Mutating a nanobody against a bacterial dehydratase

The starting design is a nanobody that sits across a helix, the following loop and a neighboring strand of a putative bacterial pterin-4-alpha-carbinolamine dehydratase. Every structure here, and every verdict on whether binding rises, falls or holds, is computed rather than measured.

Target: MKPLLDLATVTEQLARRSGWCISSNHKVIEKSFVFDTFPAAFSFMTRVAFWAECNDHHPDWRNVYNRVEVRLTTHDSGGLTQNDLDLAQMMDTLIEA

Starting nanobody: EVQLVESGGGLVKPGGSLRLSCAASGRTISSFHLAWFRQAPGKEREFVSAIYNDGKTLYADSVKGRFTISRDNAKNSLYLQMNSLRAEDTAVYYCAALPVSKDDDVPPSNNYWGQGTLVTVSS

Computed backbone of the complex, before any changes:
């Protein structure tokens, strides 16, 4: 089971990113990704799915048309772990041009 | 949009004290986790302290016991009381507002940063 991150680490790393929100209970980070088209949104999810399977860490997310709403947490640990921050970084890397 | 303006910086001798303020406008700070960061010349910006919207406080190890963060939602302001200042505390101090995740429909929102206030600790 991955250890929980201290909140100072979470705060520092998320301050460097754009669009990630920390939940009120400090256990979840969330971001909404918006694309030009549905195929672009679905392609993003497909690329994330490859990483998620390789790393055995999967987002809690939903897709409505061109938007993907992502929630990251480590359910078995009961909060945020490095896996959550790594997945957040991977997702951001996919949309950086 | 939120605008953040820091004040209270200045020149102080080692062992002295300063109180930094960060005034917010545009939106209430009750919807944010708030933090102080600092950047010394030639170094990366580093975390100093945070106060979450539920009142939980966090401190970097280098400032624990010397710095106290607080917020006043009625005055829409964030504070950092800095005691027992050392030369290594010399930096530009930035306040930041990090959005809180709620069930409300919040558009993609960036972290907000102030322009910074310079603190110089020197004999």
């Amino acid at each position: 089971m991955k250890p929980l991150l201290d909140l100072a680490t979470v705060t520092e790393q998320l301050a460097r990113r754009s669009g990630w929100c920390i939940s009120s209970n400090h256990k979840v980070i969330e971001k909404s990704f918006v694309f030009d088209t549905f195929p672009a949104a679905f392609s993003f999810m497909t690329r994330v799915a490859f990483w998620a399977e390789c790393n055995d860490h999967h987002p809690d997310w939903r897709n409505v048309y061109n938007r993907v709403e992502v929630r990251l947490t480590t359910h078995d640990s009961g909060g945020l772990t490095q896996n959550d921050l790594d997945l957040a970084q991977m997702m951001d890397t996919l949309i950086e041009a | 949009e939120v605008q953040l303006v820091e004040s209270g910086g200045g020149l102080v001798k080692p062992g002295g004290s300063l109180r930094l303020s960060c005034a917010a406008s545009g939106r209430t700070i009750s919807s944010f986790h708030l933090a102080w960061f600092r950047q010394a010349p030639g170094k990366e910006r580093e975390f100093v302290s945070a106060i979450y919207n539920d009142g939980k406080t966090l401190y970097a190890d280098s400032v624990k016991g010397r710095f106290t963060i607080s917020r006043d939602n009625a005055k829409n302001s964030l504070y950092l009381q800095m005691n027992s200042l050392r030369a290594e505390d010399t930096a530009v101090y930035y306040c930041a507002a990090l959005p809180v995740s709620k069930d409300d429909d919040v558009p993609p929102s960036n972290n907000y940063w102030g322009q910074g206030t310079l603190v110089t600790v020197s004999s």

Numbering runs sequentially along each chain, not by an antibody scheme. The nanobody's framework residues F37, F47 and W113 rest on the target helix, CDR2 lies by target L7, T11 and H26, and CDR3 pairs its backbone with target I22. Each design is made from the best so far, the incumbent, and compared with it.

The first design is P99E+S101D, at CDR3 residues that both hydrogen-bond to the backbone of target I22, with P99 also touching C21 and S101 bonding to E30. It underperforms badly in silico, yielding no reliable pose. Two new acids near target E30 may be repelled.

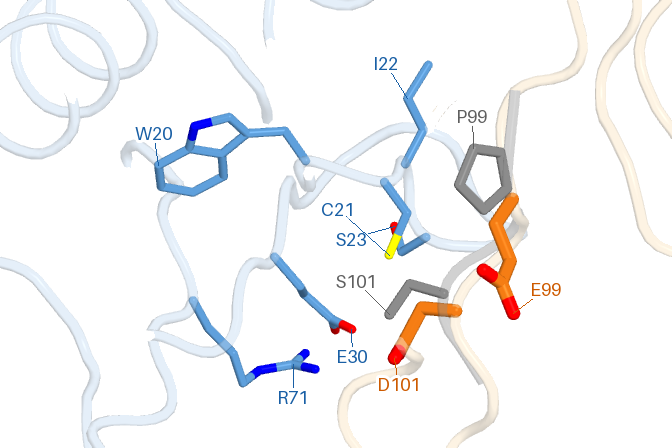
P99E+S101D near target C21, I22 and E30, with old side chains gray, new ones orange and target residues blue. These views use one predicted model apiece and draw its polar contacts as dashes; the discussion ignores those that don't recur across predictions.

H33L+K56L replaces a CDR1 histidine bonded to the backbone of target I22 and a CDR2 lysine lying against target L7 and H26. It outperforms the start by a wide margin and becomes the incumbent. L33 only grazes the target and L56 keeps the H26 contact, while nanobody V100 and S101 gain contacts with I22. Less polar neighbors may help CDR3 settle.

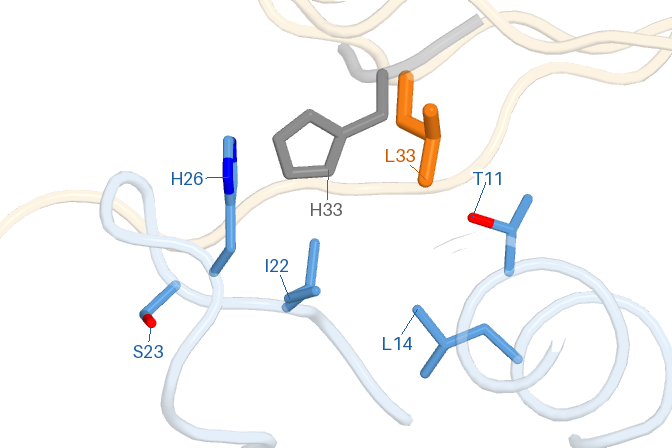
H33L beside target T11, L14 and I22.

In D54T+D105E+P107N, the old D54 hydrogen-bonds to target H26, while CDR3's D105 and P107 skim target E30 and C21. The design underperforms. T54 and E105 make no lasting contact, and nanobody P99 loses its backbone bond to target I22. Either missing hydrogen bond could be responsible.

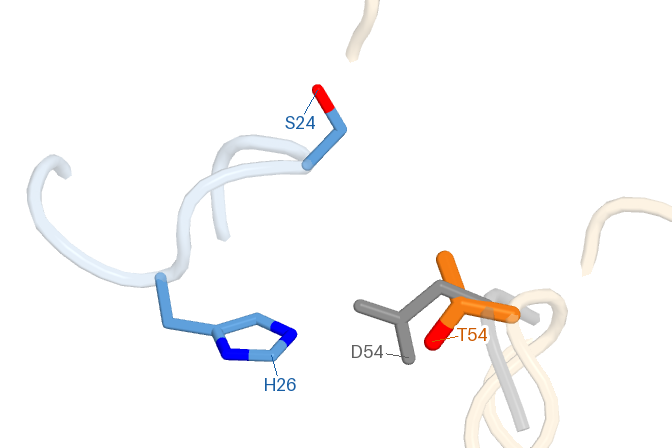
D54T beside target S24 and H26.

D54H+N111Y changes that same partner of target H26, along with a CDR3 asparagine bonded to the backbone of target L14, A15 and R17. It falls far below the incumbent and cannot be placed with confidence. Asparagine seems to cap the end of the helix, where tyrosine probably fits poorly.

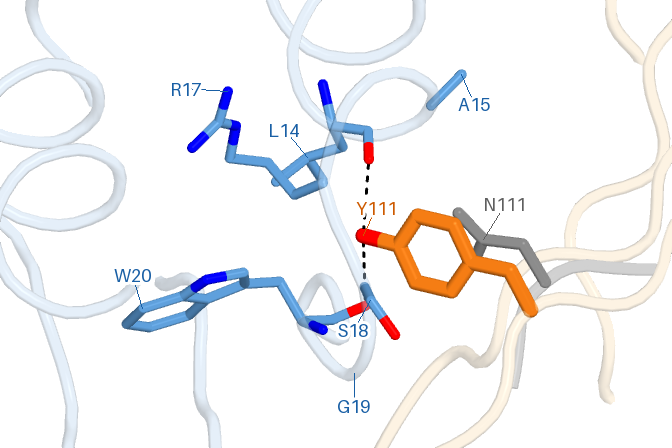
N111Y beside target L14, A15 and R17.

Y52H+L58V alters CDR2, where Y52 bonds to target T11 and touches I22 and H26, and L58 leans on target L7. This underperforms in silico. H52 bonds to target H26 but leaves T11 and I22, while V58 adds target A8. A smaller, more polar ring may suit this patch less well.

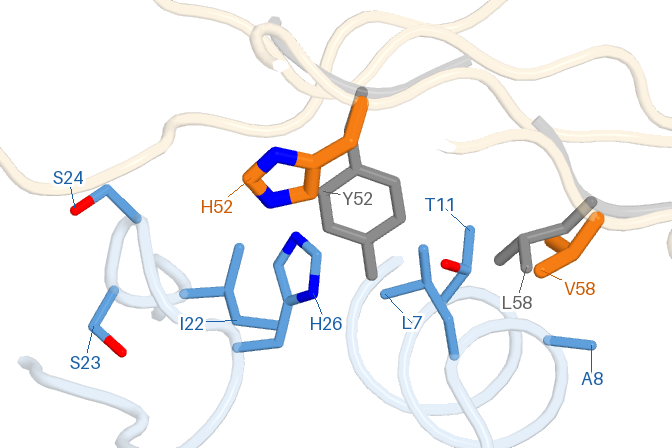
Y52H+L58V among target L7, A8, T11 and H26.

Next is L58V+V100I+V106N, at residues touching target L7, I22 and the E30 to S32 strand, respectively. It performs about level with the incumbent. I100 shifts to target S24 and N106 leaves the strand, a loss perhaps offset by extra CDR2 packing on target L7 and A8.

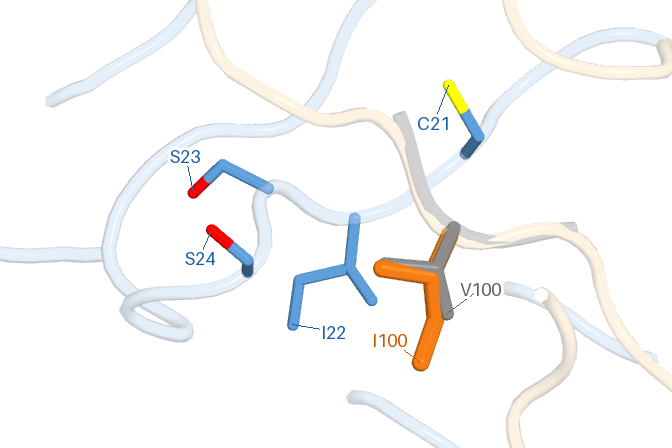
V100I beside target I22 and S24.

Y52F+L98E removes the hydroxyl that bonds to target T11 and replaces a CDR3 leucine resting on target A15. The pair underperforms severely, and no dependable complex emerges. Burying a charge against the helix is a plausible cause, though the mutations are not separated here.

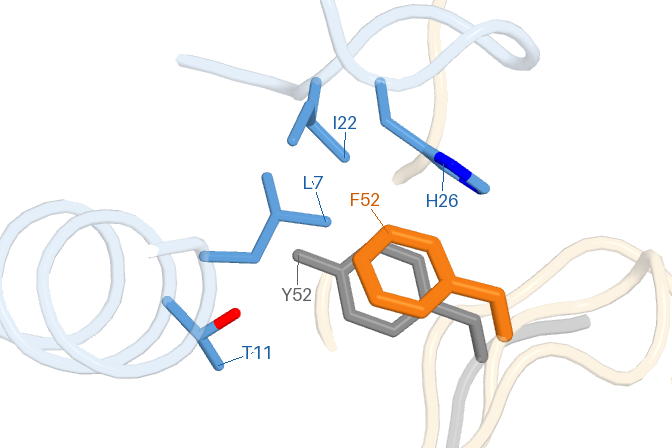
Y52F among target L7, T11, I22 and H26.

S101Q+D105Y enlarges the serine that bonds to target I22 and E30 and the aspartate that brushes E30. The result trails the incumbent. Q101 makes backbone bonds with target I22 and S24 but loses serine's side-chain bonds, and Y105 finds no steady partner. Those lost bonds may explain the drop.

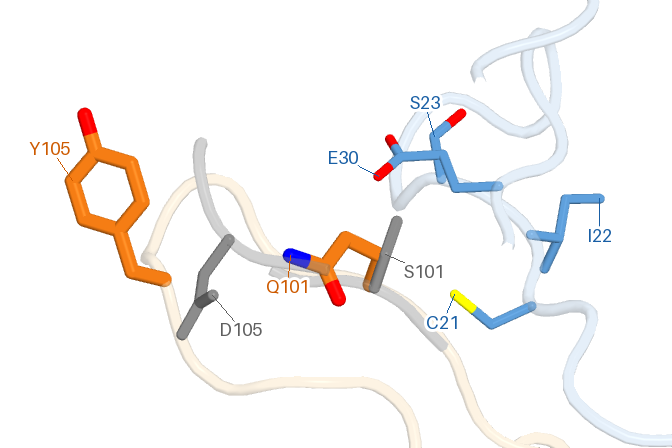
S101Q+D105Y near target I22 and E30.

In A35L+P99A+V106L, CDR1's A35 starts without a stable contact, P99 holds target C21 and I22, and V106 lies on the target strand. It underperforms by a lot. L35 reaches target T11 and L106 touches E30 and E69, but A99 loses its backbone bond and D54 lets go of target H26. Crowding at 35 or a floppier CDR3 could be the cause.

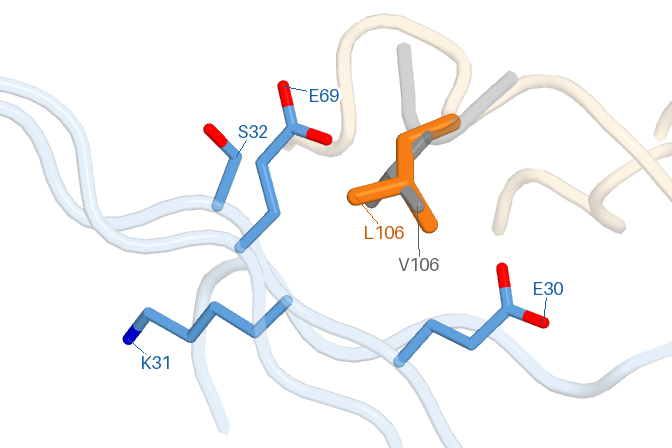
V106L beside target E30, K31, S32 and E69.

Y52F+V100S+V106T changes the tyrosine bonded to target T11 and the valines on target I22 and the strand. The computed outcome is essentially unchanged. F52 gains target L7, while S100 makes only glancing contact and T106 disengages. A gain in one place may mask losses elsewhere.

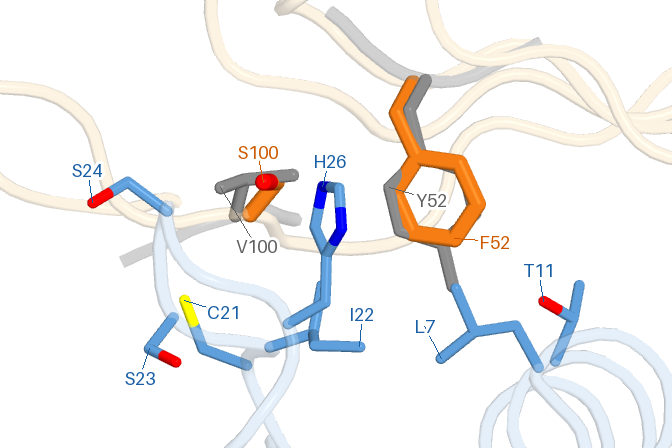
Y52F+V100S among target L7, T11, I22 and H26.

L56Y+S109K+N111Y replaces the leucine on target H26, a CDR3 serine grazing target G19 and C21, and the asparagine at the helix end. It underperforms heavily, with no trustworthy pose. Both designs carrying N111Y have fared this way, casting suspicion on that mutation.

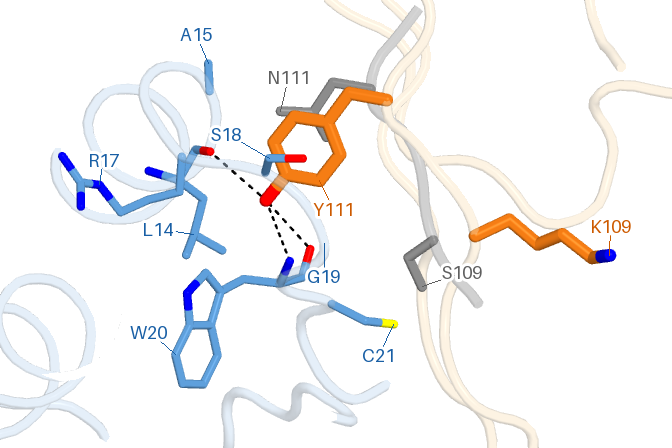
S109K+N111Y near target A15, R17, G19 and C21.

With Y52T+N111I, branched side chains replace the ring on target I22 and H26 and the amide bonded to the helix end. The design lands far behind the incumbent, and its placement is uncertain. Isoleucine cannot make asparagine's side-chain hydrogen bonds, and losing the ring may add to the cost.

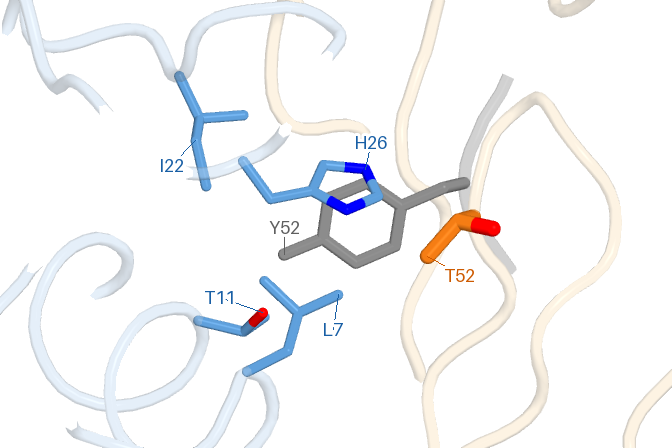
Y52T among target T11, I22 and H26.

L56K+V106S+S109Y restores the lysine by target H26, and changes the valine on the strand and the serine near target G19. It underperforms in silico. K56 regains target L7 and Y109 meets C21, but S106 loses the strand. Giving up two hydrophobic side chains may outweigh the new contacts.

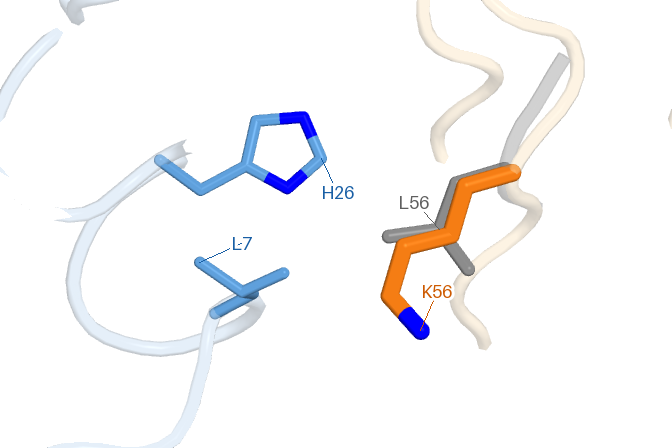
L56K beside target L7 and H26.

L58I+S101N+V106T varies the leucine on target L7, the serine bonded to I22 and E30, and the valine on the strand. It roughly ties the incumbent. I58 keeps its contact and T106 disengages. N101 retains the bond to target E30 and adds a backbone bond to S24, which may compensate.

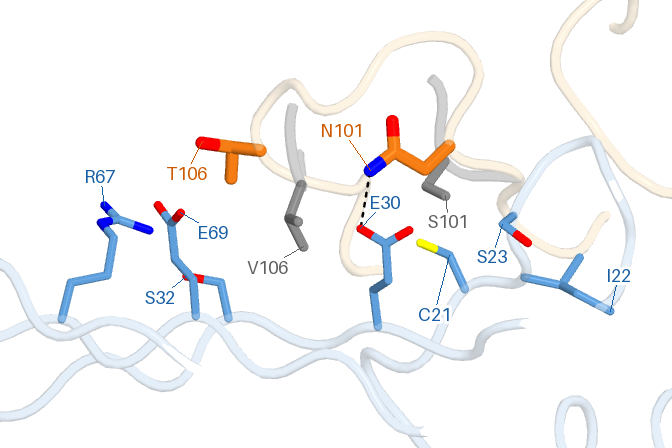
S101N+V106T near target I22, E30 and S32.

A50V+L98V changes two residues facing the helix: A50 lightly touches target T11, and L98 sits on A15. The design underperforms sharply, leaving no credible pose to inspect. Valine branches close to the backbone, so it might crowd position 50 while falling short at 98.

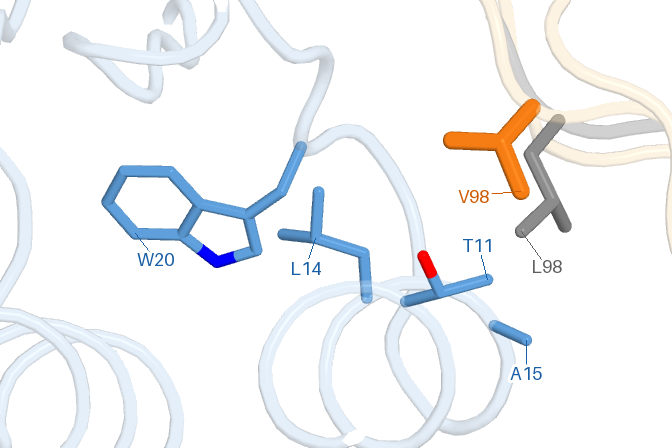
L98V beside target T11, L14 and A15.

Y52F+V106I again removes the hydroxyl bonded to target T11, and lengthens the valine on target E30, K31 and S32. It outperforms the incumbent and takes its place. F52 packs against target L7, I22 and H26, while I106 keeps valine's contacts and extends to E69 and R71. Since Y52F only tied when paired with polar residues at 100 and 106, hydrophobic coverage of the strands probably contributes.

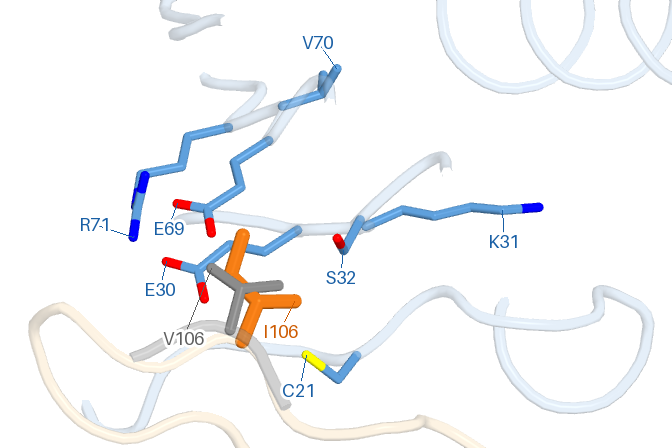
V106I among target E30, K31, S32, E69 and R71.

I106H+S109Y replaces that isoleucine spanning the strands, plus S109, which now touches target G19 and shares a backbone bond with it. Performance stays about the same. H106 barely reaches target E69, and Y109 settles on C21. The contacts do not readily explain why so much lost packing is tolerated.

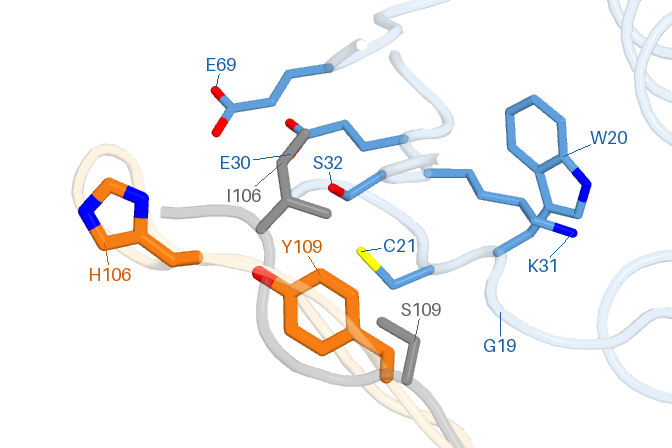
I106H+S109Y near target G19, C21, E30 and E69.

In T57I+L58V+S109A, CDR2's T57 has no persistent contact, L58 touches target L7, and S109 holds target G19. This design outperforms in silico and becomes the incumbent. I57 stays off the target, V58 adds A8, and A109 remains on G19 without the backbone bond. Framework F37 gains target T11, and framework E44 forms a salt bridge with target R16. The nanobody may sit better on the helix, but no single mutation can take the credit.

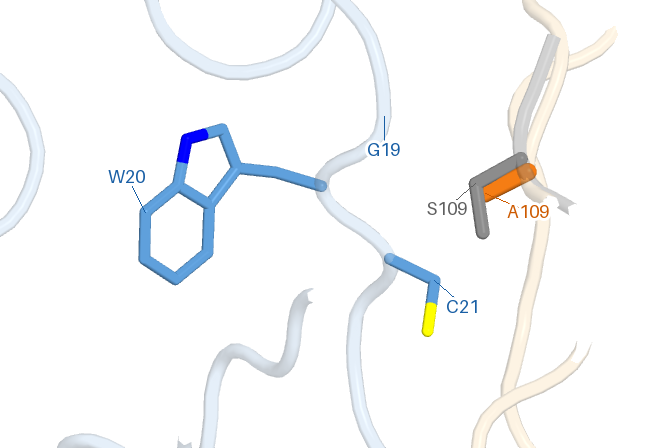
S109A beside target G19, W20 and C21.

D54E+D105E+N111G lengthens the aspartates that bond to target H26 and brush R71, and strips away the side chain bonded to the helix end. It greatly underperforms. E54 still bonds to target H26, but E105 and G111 have no stable contact. Losing asparagine's hydrogen bonds is the likeliest reason, as glycine adds no bulk.

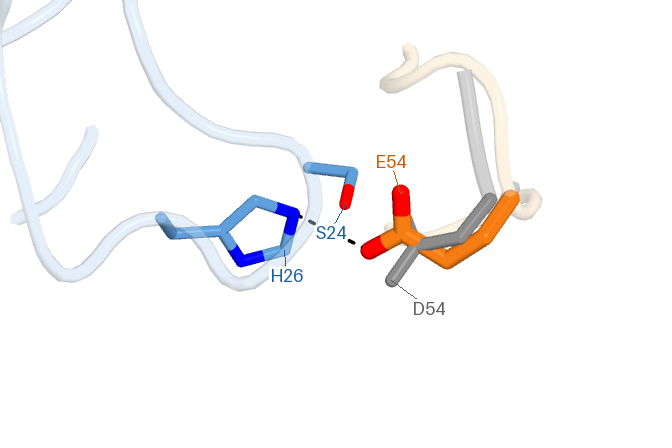
D54E beside target S24 and H26.

The best design overall is H33L+Y52F+K56L+T57I+L58V+V106I+S109A, which far outperforms the start in silico and has a confidently predicted interface.

Final nanobody: EVQLVESGGGLVKPGGSLRLSCAASGRTISSFLLAWFRQAPGKEREFVSAIFNDGLIVYADSVKGRFTISRDNAKNSLYLQMNSLRAEDTAVYYCAALPVSKDDDIPPANNYWGQGTLVTVSS

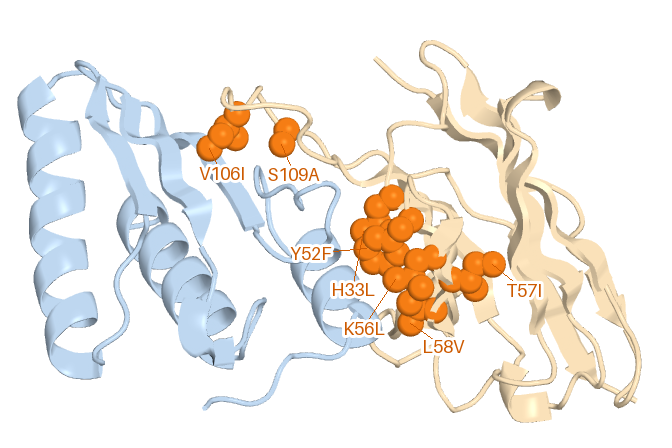
The final complex, with the target pale blue, the nanobody pale orange and mutated side chains as orange spheres.

Against this target, the predictions favor a few precise hydrogen bonds surrounded by hydrophobic packing. The nanobody's polar anchors are N111 at the end of the target helix, D54 at target H26, and the backbones of P99 and S101 along target I22, with serine or asparagine at 101 bonding to target E30. Around them, the favored design keeps its framework aromatics and L98 on the helix, with E44 opposite target R16. It has leucine at 33 and 56, phenylalanine at 52, valine at 58 and isoleucine at 106, although 58, 100, 106 and 109 tolerate some variety.

The predictions argue most consistently against replacing N111. They also disfavor designs that replace D54, L98 or P99, put acids at 98, 99 or 101, enlarge A35 or A50, or use histidine or threonine at 52. Because these mutations all came in combinations, each warning is an inference.